# Mutating a nanobody against SixA

The surface this nanobody covers is made of helices, a short beta strand and the loops beside them, with acidic side chains scattered among hydrophobic ones. It belongs to SixA, a putative phosphohistidine phosphatase from Desulfovibrionaceae.

The target sequence, which may be one domain of the protein: MLIHLMQHGACLPKEVNPNQPLSPVGREQVEKSARAAAILGLRFQLVAASSKVRSIQTAEIMAGQTGYPVERIVVTDAVKAMAPTAETINFIREYEGLDSILITGHLPSLALLASAILSPGRHVEVRVENGGLMQLGLEPGKSAGTLNWALTPTQLTVLAGS

The starting nanobody: QVQLVESGGGLVQPGGSLRLSCAASGSFSENSIFGWYRQAPGKQRELVAHITSTGFTNYADSVKGRFTISRDNAKNTVYLQMNSLKPEDTAVYYCNETERGYVDSKGRPREGITSWGQGTQVTVSS

Here is the predicted structure of the unmutated complex.
Amino acid sequence: MLIHLMQHGACLPKEVNPNQPLSPVGREQVEKSARAAAILGLRFQLVAASSKVRSIQTAEIMAGQTGYPVERIVVTDAVKAMAPTAETINFIREYEGLDSILITGHLPSLALLASAILSPGRHVEVRVENGGLMQLGLEPGKSAGTLNWALTPTQLTVLAGS
Amino acid sequence: QVQLVESGGGLVQPGGSLRLSCAASGSFSENSIFGWYRQAPGKQRELVAHITSTGFTNYADSVKGRFTISRDNAKNTVYLQMNSLKPEDTAVYYCNETERGYVDSKGRPREGITSWGQGTQVTVSS
């Protein structure tokens, strides 16, 4: 199974908007990242987001560019910023019959999830940036996955211009 | 639990305009997704447009540039502005509301729920 991890785009401060939606800059970056995903030919059988507006907005932009129906985005507590890694892995395992999934998540849980999939039992530092995209492979019954690629927001912006 | 009432359908000449309204009432969230669908005789119901609570919009290719979906949260009403109407736009138009599927922290799923209005007829003919 291919697991795509994306941190939500940059958001407004709570002082400007308590719901912290995507900022104009964050939305623009996610739009470029989603266009890059479409150019790469990425398709998802599941798109999952947390209940945070910024996570849902990021998922909606990704879904719209990759042909995923926005009404089928699944909302879950399992991908919150402070979600325990075991809960996120259990959520992913419920969907192991699928070929490709996307999670629009948060730090620190997204980096901890990537570390746990790539290096069970030993923490590795994984850099995750707002609007960046990472593809992991995890096969049913395997305890460790693979890193296929990771693209920064800057690299995704370059791809979106191609 | 969501009640949806469409209005604004009718007979219009090709090139004309109509504005459909969908009044929503009952128990629904601010995170609800509203959609317009249409069904012509002998055809399957097809998506026309969606609007999400975040303002994200999506359109069928056949209506892009001619139709606009909008949402007034204060009135709990969704609109479909239909311009440059063509005979192929003739159909019964349905509004719907979708609550997305949800999985809690314990892994318990709640499936998404879709509620439909009764529909309003739009007829485009000379």

Residues are numbered sequentially along each chain, not by an antibody scheme. Of the nanobody's three binding loops, CDR1 starts against target Glu71, CDR2 covers target Gln57, Glu60 and Val70, and CDR3 runs along the target's strand to Asp77.

Every structure and every change in binding described here is a prediction, with no measurement behind it. Each candidate is made from the best design so far and compared with it.

## What follows from phenylalanine in place of Thr98 and aspartate in place of Gly101?

Result: Computed binding goes down. Both CDR3 positions keep their contacts, 98 against target Glu71 and 101 in a backbone hydrogen bond with target Val75, and binder Asn31 gains a contact with that valine. The contacts do not explain the decline.

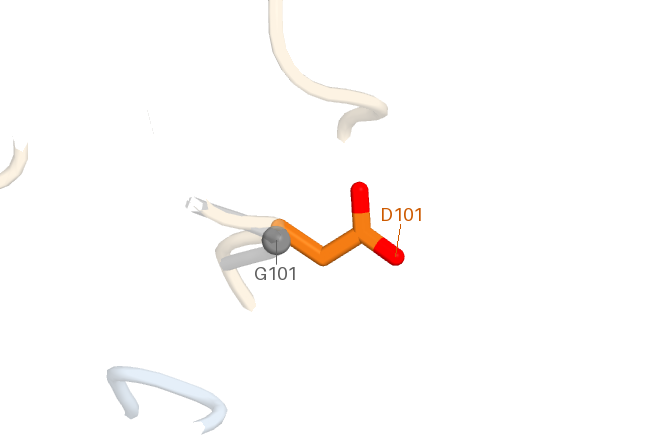
Aspartate in place of Gly101, with the old side chain gray and the new one orange; target residues, blue in close-ups, are too distant to appear here. The close-ups each come from a single predicted structure, whose polar contacts are dashed; only those that persist from model to model count as bonds in the text.

## What about leucine in place of Val103 and asparagine in place of Asp104?

Result: Predicted affinity is far lower. In CDR3, Val103 hydrogen-bonds through its backbone to target Val75, Thr76 and Asp77 and rests against target Phe91, while binder Asp104 only grazes the surface. The candidate cannot be placed reliably. Valine may have just the size and shape for this spot, but neither mutation is tested alone.

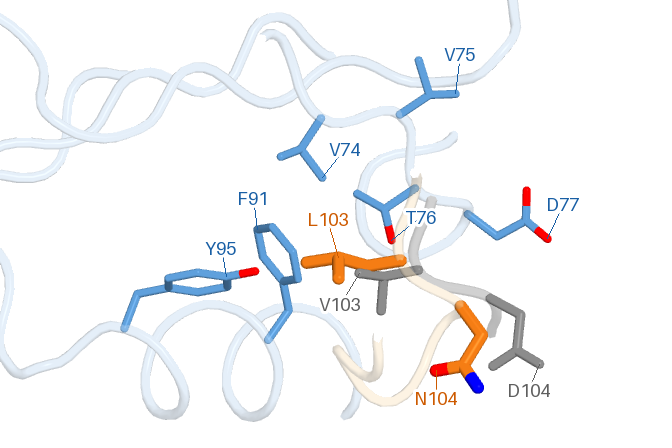
Leucine in place of Val103 and asparagine in place of Asp104, near target Val75, Thr76, Asp77 and Phe91.

## How does tyrosine in place of His50 fare?

Result: The mutation is predicted to impair binding. This CDR2 histidine lightly brushes target Val70 and Glu71, whereas the larger tyrosine settles against Val70. The added contact brings no net benefit, for reasons that remain unclear.

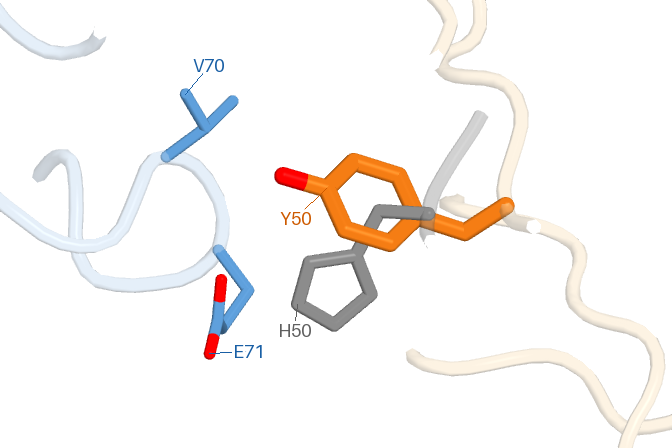
Tyrosine in place of His50, beside target Val70 and Glu71.

## What happens with asparagine in place of Thr54 and tryptophan in place of Val103?

Result: The predicted effect is strongly negative. Thr54, in CDR2, lies against target Gln57 and Glu60 and hydrogen-bonds to the glutamate. The candidate has no dependable bound structure. Asparagine may disturb that bond, or tryptophan may crowd the space near target Phe91.

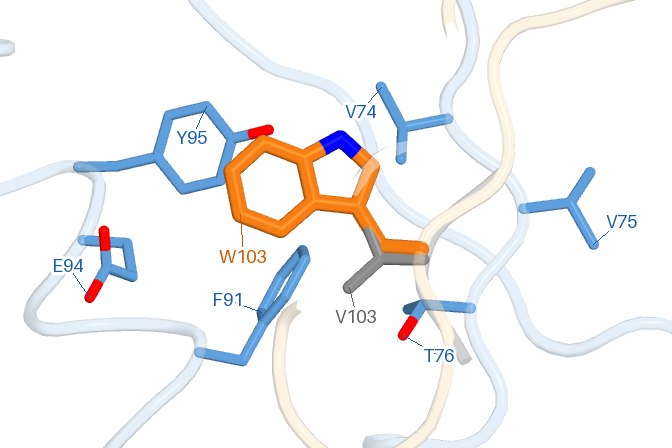
Tryptophan in place of Val103, near target Val74, Phe91, Glu94 and Tyr95.

## What does methionine in place of Phe34 do?

Result: Predicted affinity is lower. Neither side chain at this CDR1 position touches the target consistently, yet two hydrogen bonds disappear: binder Gly101 to target Val75, and binder Tyr102 to target Asp77. The phenylalanine may support CDR3's shape from within the nanobody.

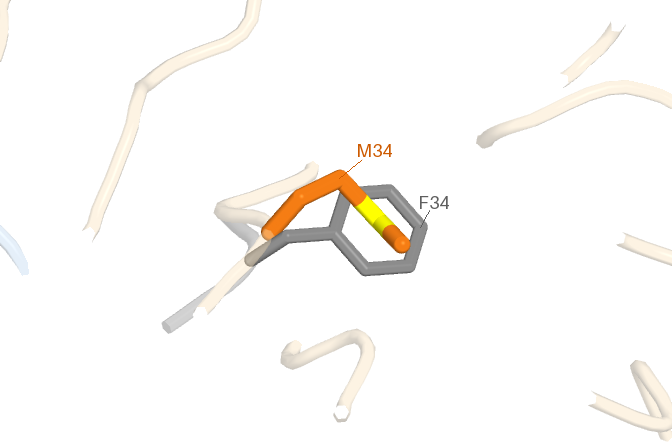
Methionine in place of Phe34, with no target residue near enough to show.

## What comes of isoleucine in place of Thr54?

Result: Computed binding falls sharply. Isoleucine keeps the contacts with target Gln57 and Glu60 and adds Ile61, while binder Thr52 reaches target Val70. However, isoleucine has no hydroxyl, so the hydrogen bond to Glu60 is gone. Extra packing apparently cannot make up for depriving that carboxylate of a partner.

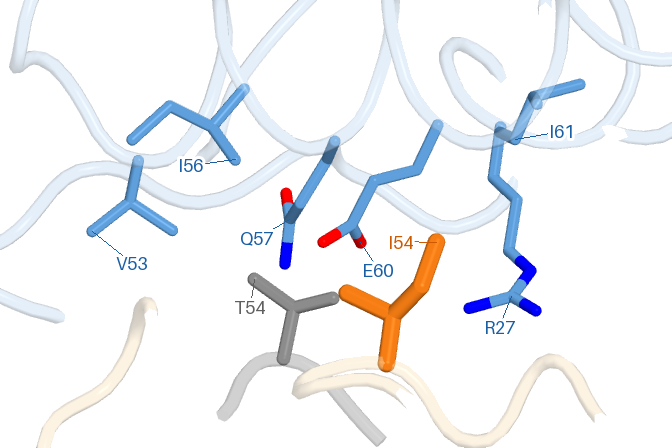
Isoleucine in place of Thr54, among target Gln57, Glu60 and Ile61.

## And lysine in place of Thr54?

Result: This is predicted to diminish binding greatly. No reliable complex emerges, although a positive charge might seem a natural match for target Glu60. A long, flexible lysine probably cannot reproduce threonine's close hydrogen bond.

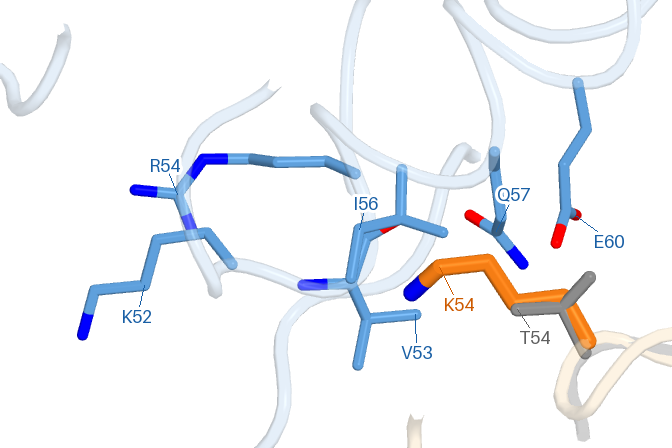
Lysine in place of Thr54, overlaid on the earlier design's pose near target Val53, Gln57 and Glu60.

## How do methionine in place of Arg100 and lysine in place of Asp104 fare?

Result: Predicted affinity drops steeply. Arg100, in CDR3, forms a salt bridge with target Glu60, hydrogen-bonds to the backbone of target Val70 and lies against target Ile73 and Val75. Methionine can supply neither polar interaction, a plausible reason why the candidate's placement becomes uncertain. The charge reversal at binder position 104 may also contribute.

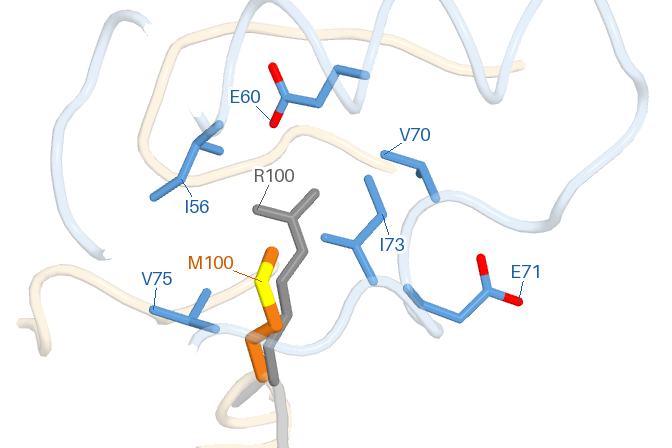
Methionine in place of Arg100, with target Glu60, Val70, Ile73 and Val75.

## What follows from lysine in place of Thr54 and isoleucine in place of Val103?

Result: The predicted effect is large and negative. The original contacts around target Glu60 and along the strand give way to an uncertain arrangement. Lysine alone already does this, so the pair says little about isoleucine.

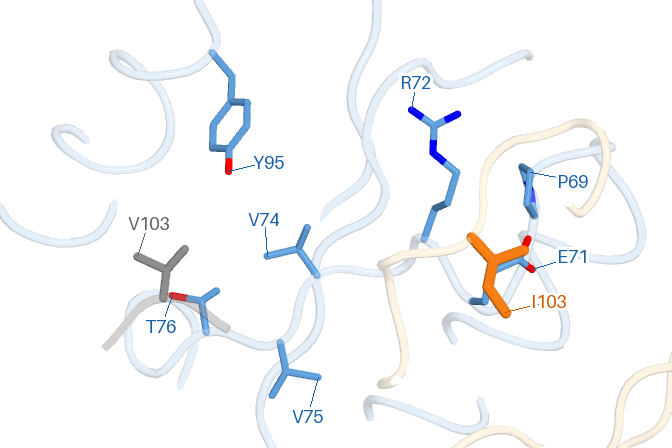
Isoleucine in place of Val103, overlaid on the earlier design's pose near target Val74, Val75 and Thr76.

## What about arginine in place of Ile33 and lysine in place of Arg100?

Result: Computed binding goes far down. Ile33, in CDR1, originally rests against target Glu71, and the candidate yields no trustworthy contacts to compare. Lysine keeps the charge at binder position 100, but may be unable to span target Glu60 and Val70 as arginine's branched tip does. Either mutation could be responsible.

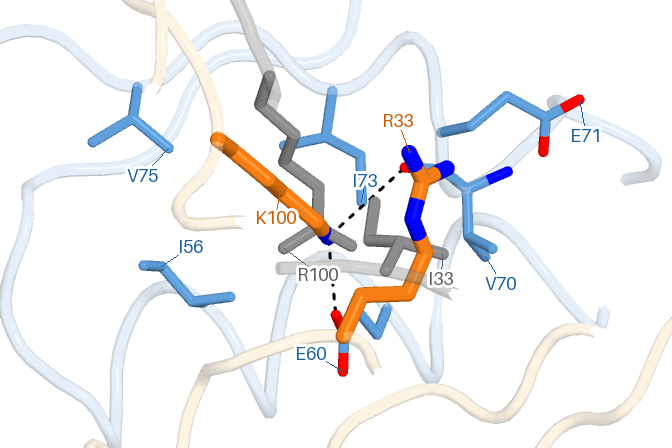
Arginine in place of Ile33 and lysine in place of Arg100, near target Glu60, Val70 and Glu71.

## What happens with phenylalanine in place of His50 and leucine in place of Phe56?

Result: The pair is predicted to impair binding severely. Within CDR2, the contact with target Val70 changes hands: Phe50 gains it, while Leu56 loses it and touches only target Glu60. This suggests that a ring at 50 is no substitute for one at 56, though their effects are not separated.

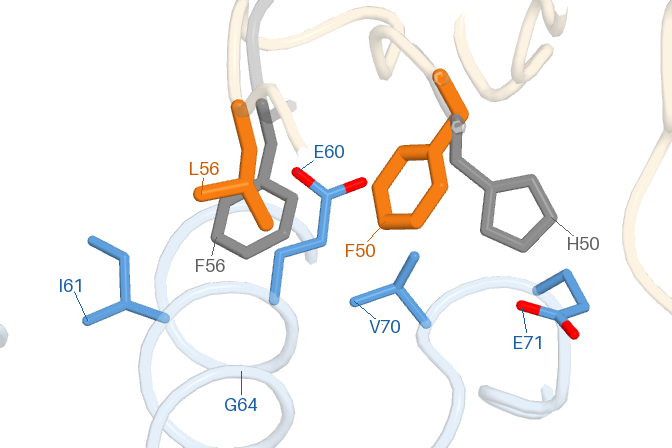
Phenylalanine in place of His50 and leucine in place of Phe56, near target Glu60, Gly64 and Val70.

## What do glutamine in place of Thr54 and tyrosine in place of Asp104 do?

Result: Predicted affinity is much lower. Binder Gln54 lies against target Val53 and Gln57 with no bond to Glu60, and binder Tyr104 only skims target Asp77. That aspartate loses its backbone bond to binder Val103, and binder Tyr102 now bonds to the aspartate's backbone instead of its side chain. New contacts with target Gly64 and Thr76 apparently do not offset the disrupted hydrogen bonds.

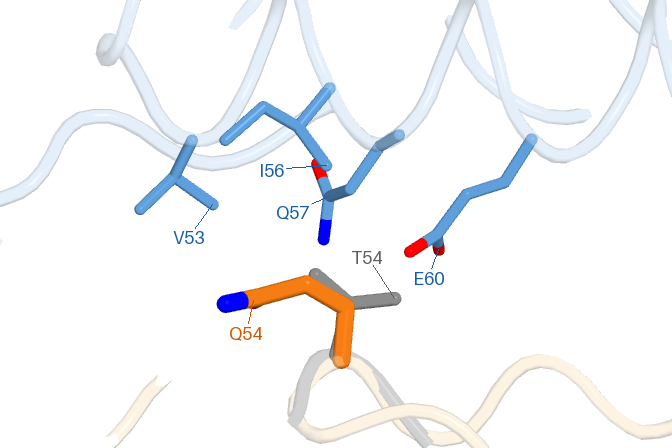
Glutamine in place of Thr54, beside target Val53, Ile56, Gln57 and Glu60.

## What comes of tyrosine in place of Phe56 and glutamate in place of Gly101?

Result: Computed binding goes up, and this candidate replaces the starting nanobody as the best design so far. Binder Tyr56 keeps a ring against target Glu60 and Val70. Binder Glu101 preserves the backbone bond to target Val75 and adds contact with Val74, which glycine lacks the side chain to reach. That may help, but neither mutation can be credited alone.

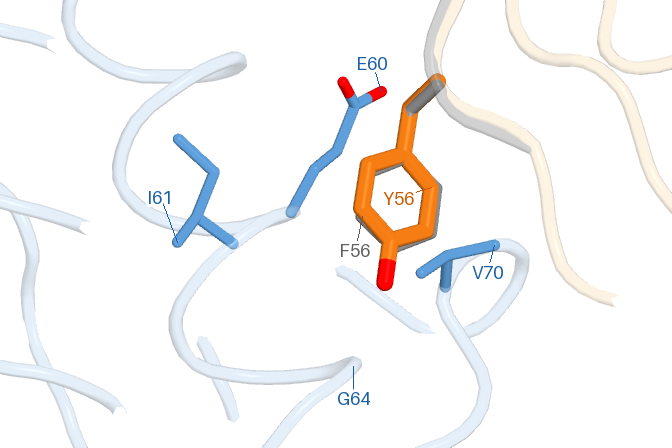
Tyrosine in place of Phe56, with target Glu60, Ile61, Gly64 and Val70.

## How does glutamate in place of Ile33 fare?

Result: The mutation is predicted to diminish binding sharply. The isoleucine sits against target Glu71, and with glutamate there the nanobody finds no convincing position. Repulsion between the two carboxylates may contribute, as may the loss of hydrophobic packing, which would also fit the earlier arginine candidate.

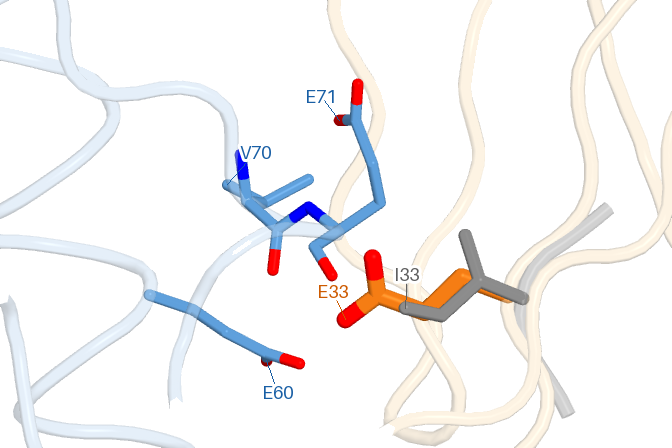
Glutamate in place of Ile33, overlaid on the earlier design's pose near target Glu60, Val70 and Glu71.

## What about phenylalanine in place of Glu101?

Result: The predicted effect is negative, so glutamate stays. Phenylalanine retains both the contact with target Val74 and the backbone bond to Val75, and binder Arg100 gains packing against target Glu60. Nothing in these contacts accounts for the loss.

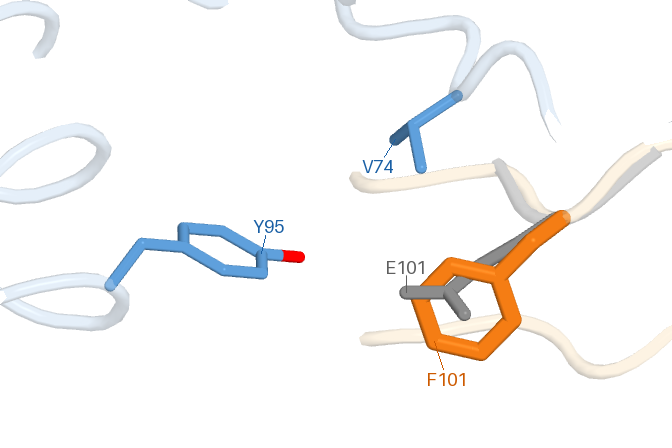
Phenylalanine in place of Glu101, near target Val74 and Tyr95.

## What does serine in place of Thr52 do?

Result: Predicted affinity is higher, and the mutation is carried forward. This CDR2 residue keeps its hydrogen bond to target Glu60 but no longer presses against it, while binder His50 now rests on target Val70. Dropping a methyl group while keeping the hydroxyl may let the loop settle more comfortably.

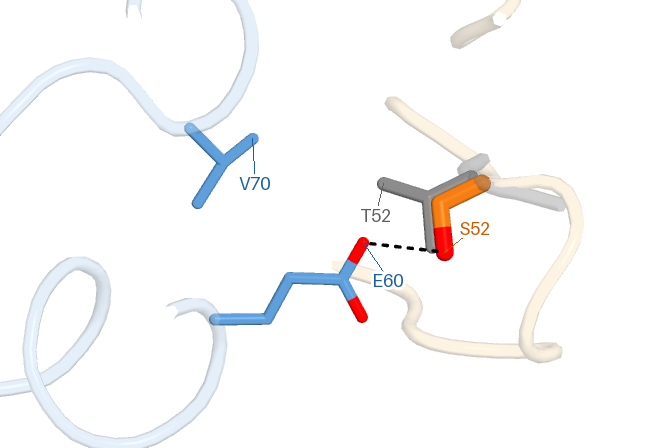
Serine in place of Thr52, beside target Glu60 and Val70.

## What follows from alanine in place of Tyr56?

Result: Computed binding goes down steeply, and tyrosine stays. Its ring lies against both target Glu60 and Val70, whereas alanine reaches only the glutamate. Binder His50 also loses its contact with target Val70, and binder Thr98 its contact with target Glu71. As the leucine candidate hints too, an aromatic ring here seems to help seat this part of the interface.

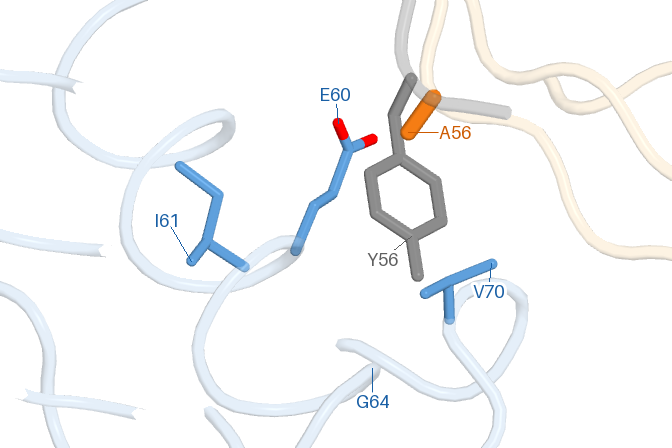
Alanine in place of Tyr56, near target Glu60, Ile61, Gly64 and Val70.

## What happens with isoleucine in place of Glu30 and arginine in place of Pro109?

Result: The pair is predicted to boost binding, and both mutations are kept. Neither original residue has a lasting contact with the target. In CDR1, Ile30 now meets the hydrophobic side chains of target Val53 and Ile56. In CDR3, Arg109 forms a salt bridge with target Glu94 and a hydrogen bond to target Tyr95. Both suit their surroundings chemically, but their separate contributions are unknown.

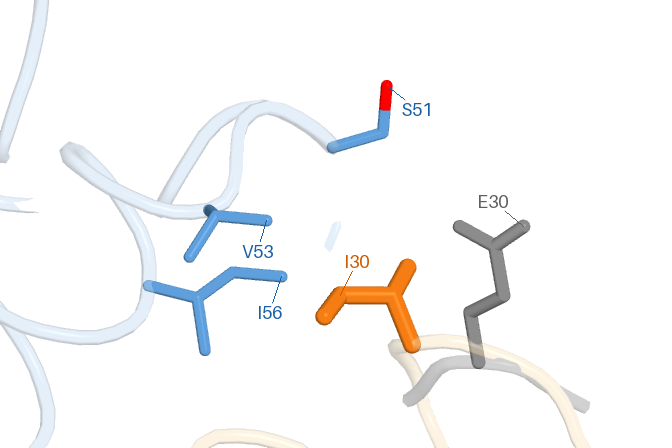
Isoleucine in place of Glu30, beside target Ser51, Val53 and Ile56.

## The design with Ile30, Ser52, Tyr56, Glu101 and Arg109

That last candidate is the best overall. It carries isoleucine in place of Glu30, serine in place of Thr52, tyrosine in place of Phe56, glutamate in place of Gly101 and arginine in place of Pro109. Its predicted affinity is far higher than the starting nanobody's, and its interface is modelled with confidence.

The final sequence: QVQLVESGGGLVQPGGSLRLSCAASGSFSINSIFGWYRQAPGKQRELVAHISSTGYTNYADSVKGRFTISRDNAKNTVYLQMNSLKPEDTAVYYCNETEREYVDSKGRRREGITSWGQGTQVTVSS

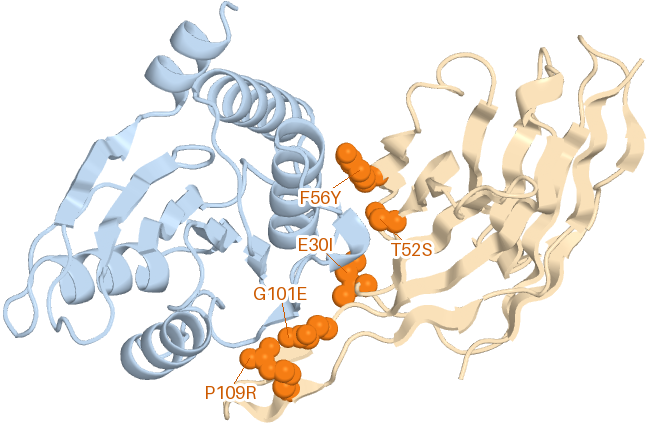
The whole final complex, with the target pale blue, the binder pale orange and the side chains that differ from the start as orange spheres.

## What does SixA want from a binder?

The predictions favor a binder that surrounds target Glu60 with polar partners: short hydroxyl side chains at binder positions 52 and 54, and arginine at 100. Beside them, they favor an aromatic ring at 56 covering target Val70. Along the target's strand, binder positions 101 and 103 supply backbone hydrogen bonds, with glutamate and valine there in the best design, while binder Tyr102 and Ser105 bond to target Asp77. At the edges, a hydrophobic residue at binder position 30 and an arginine at 109 are favored as a pair, reaching target Val53 and Ile56 on one side and Glu94 and Tyr95 on the other.

The predictions argue against trading the hydroxyl of binder Thr54 for bulk or charge, removing the ring at 56, putting an acid at 33 beside target Glu71, or enlarging His50. They also favor keeping binder Phe34, despite its lack of steady target contact. Candidates that replace binder Arg100 or enlarge Val103 all fare poorly, though always with a second mutation present. Added contacts are no guarantee of a gain, and the candidates predicted to improve binding all keep the existing hydrogen bonds intact.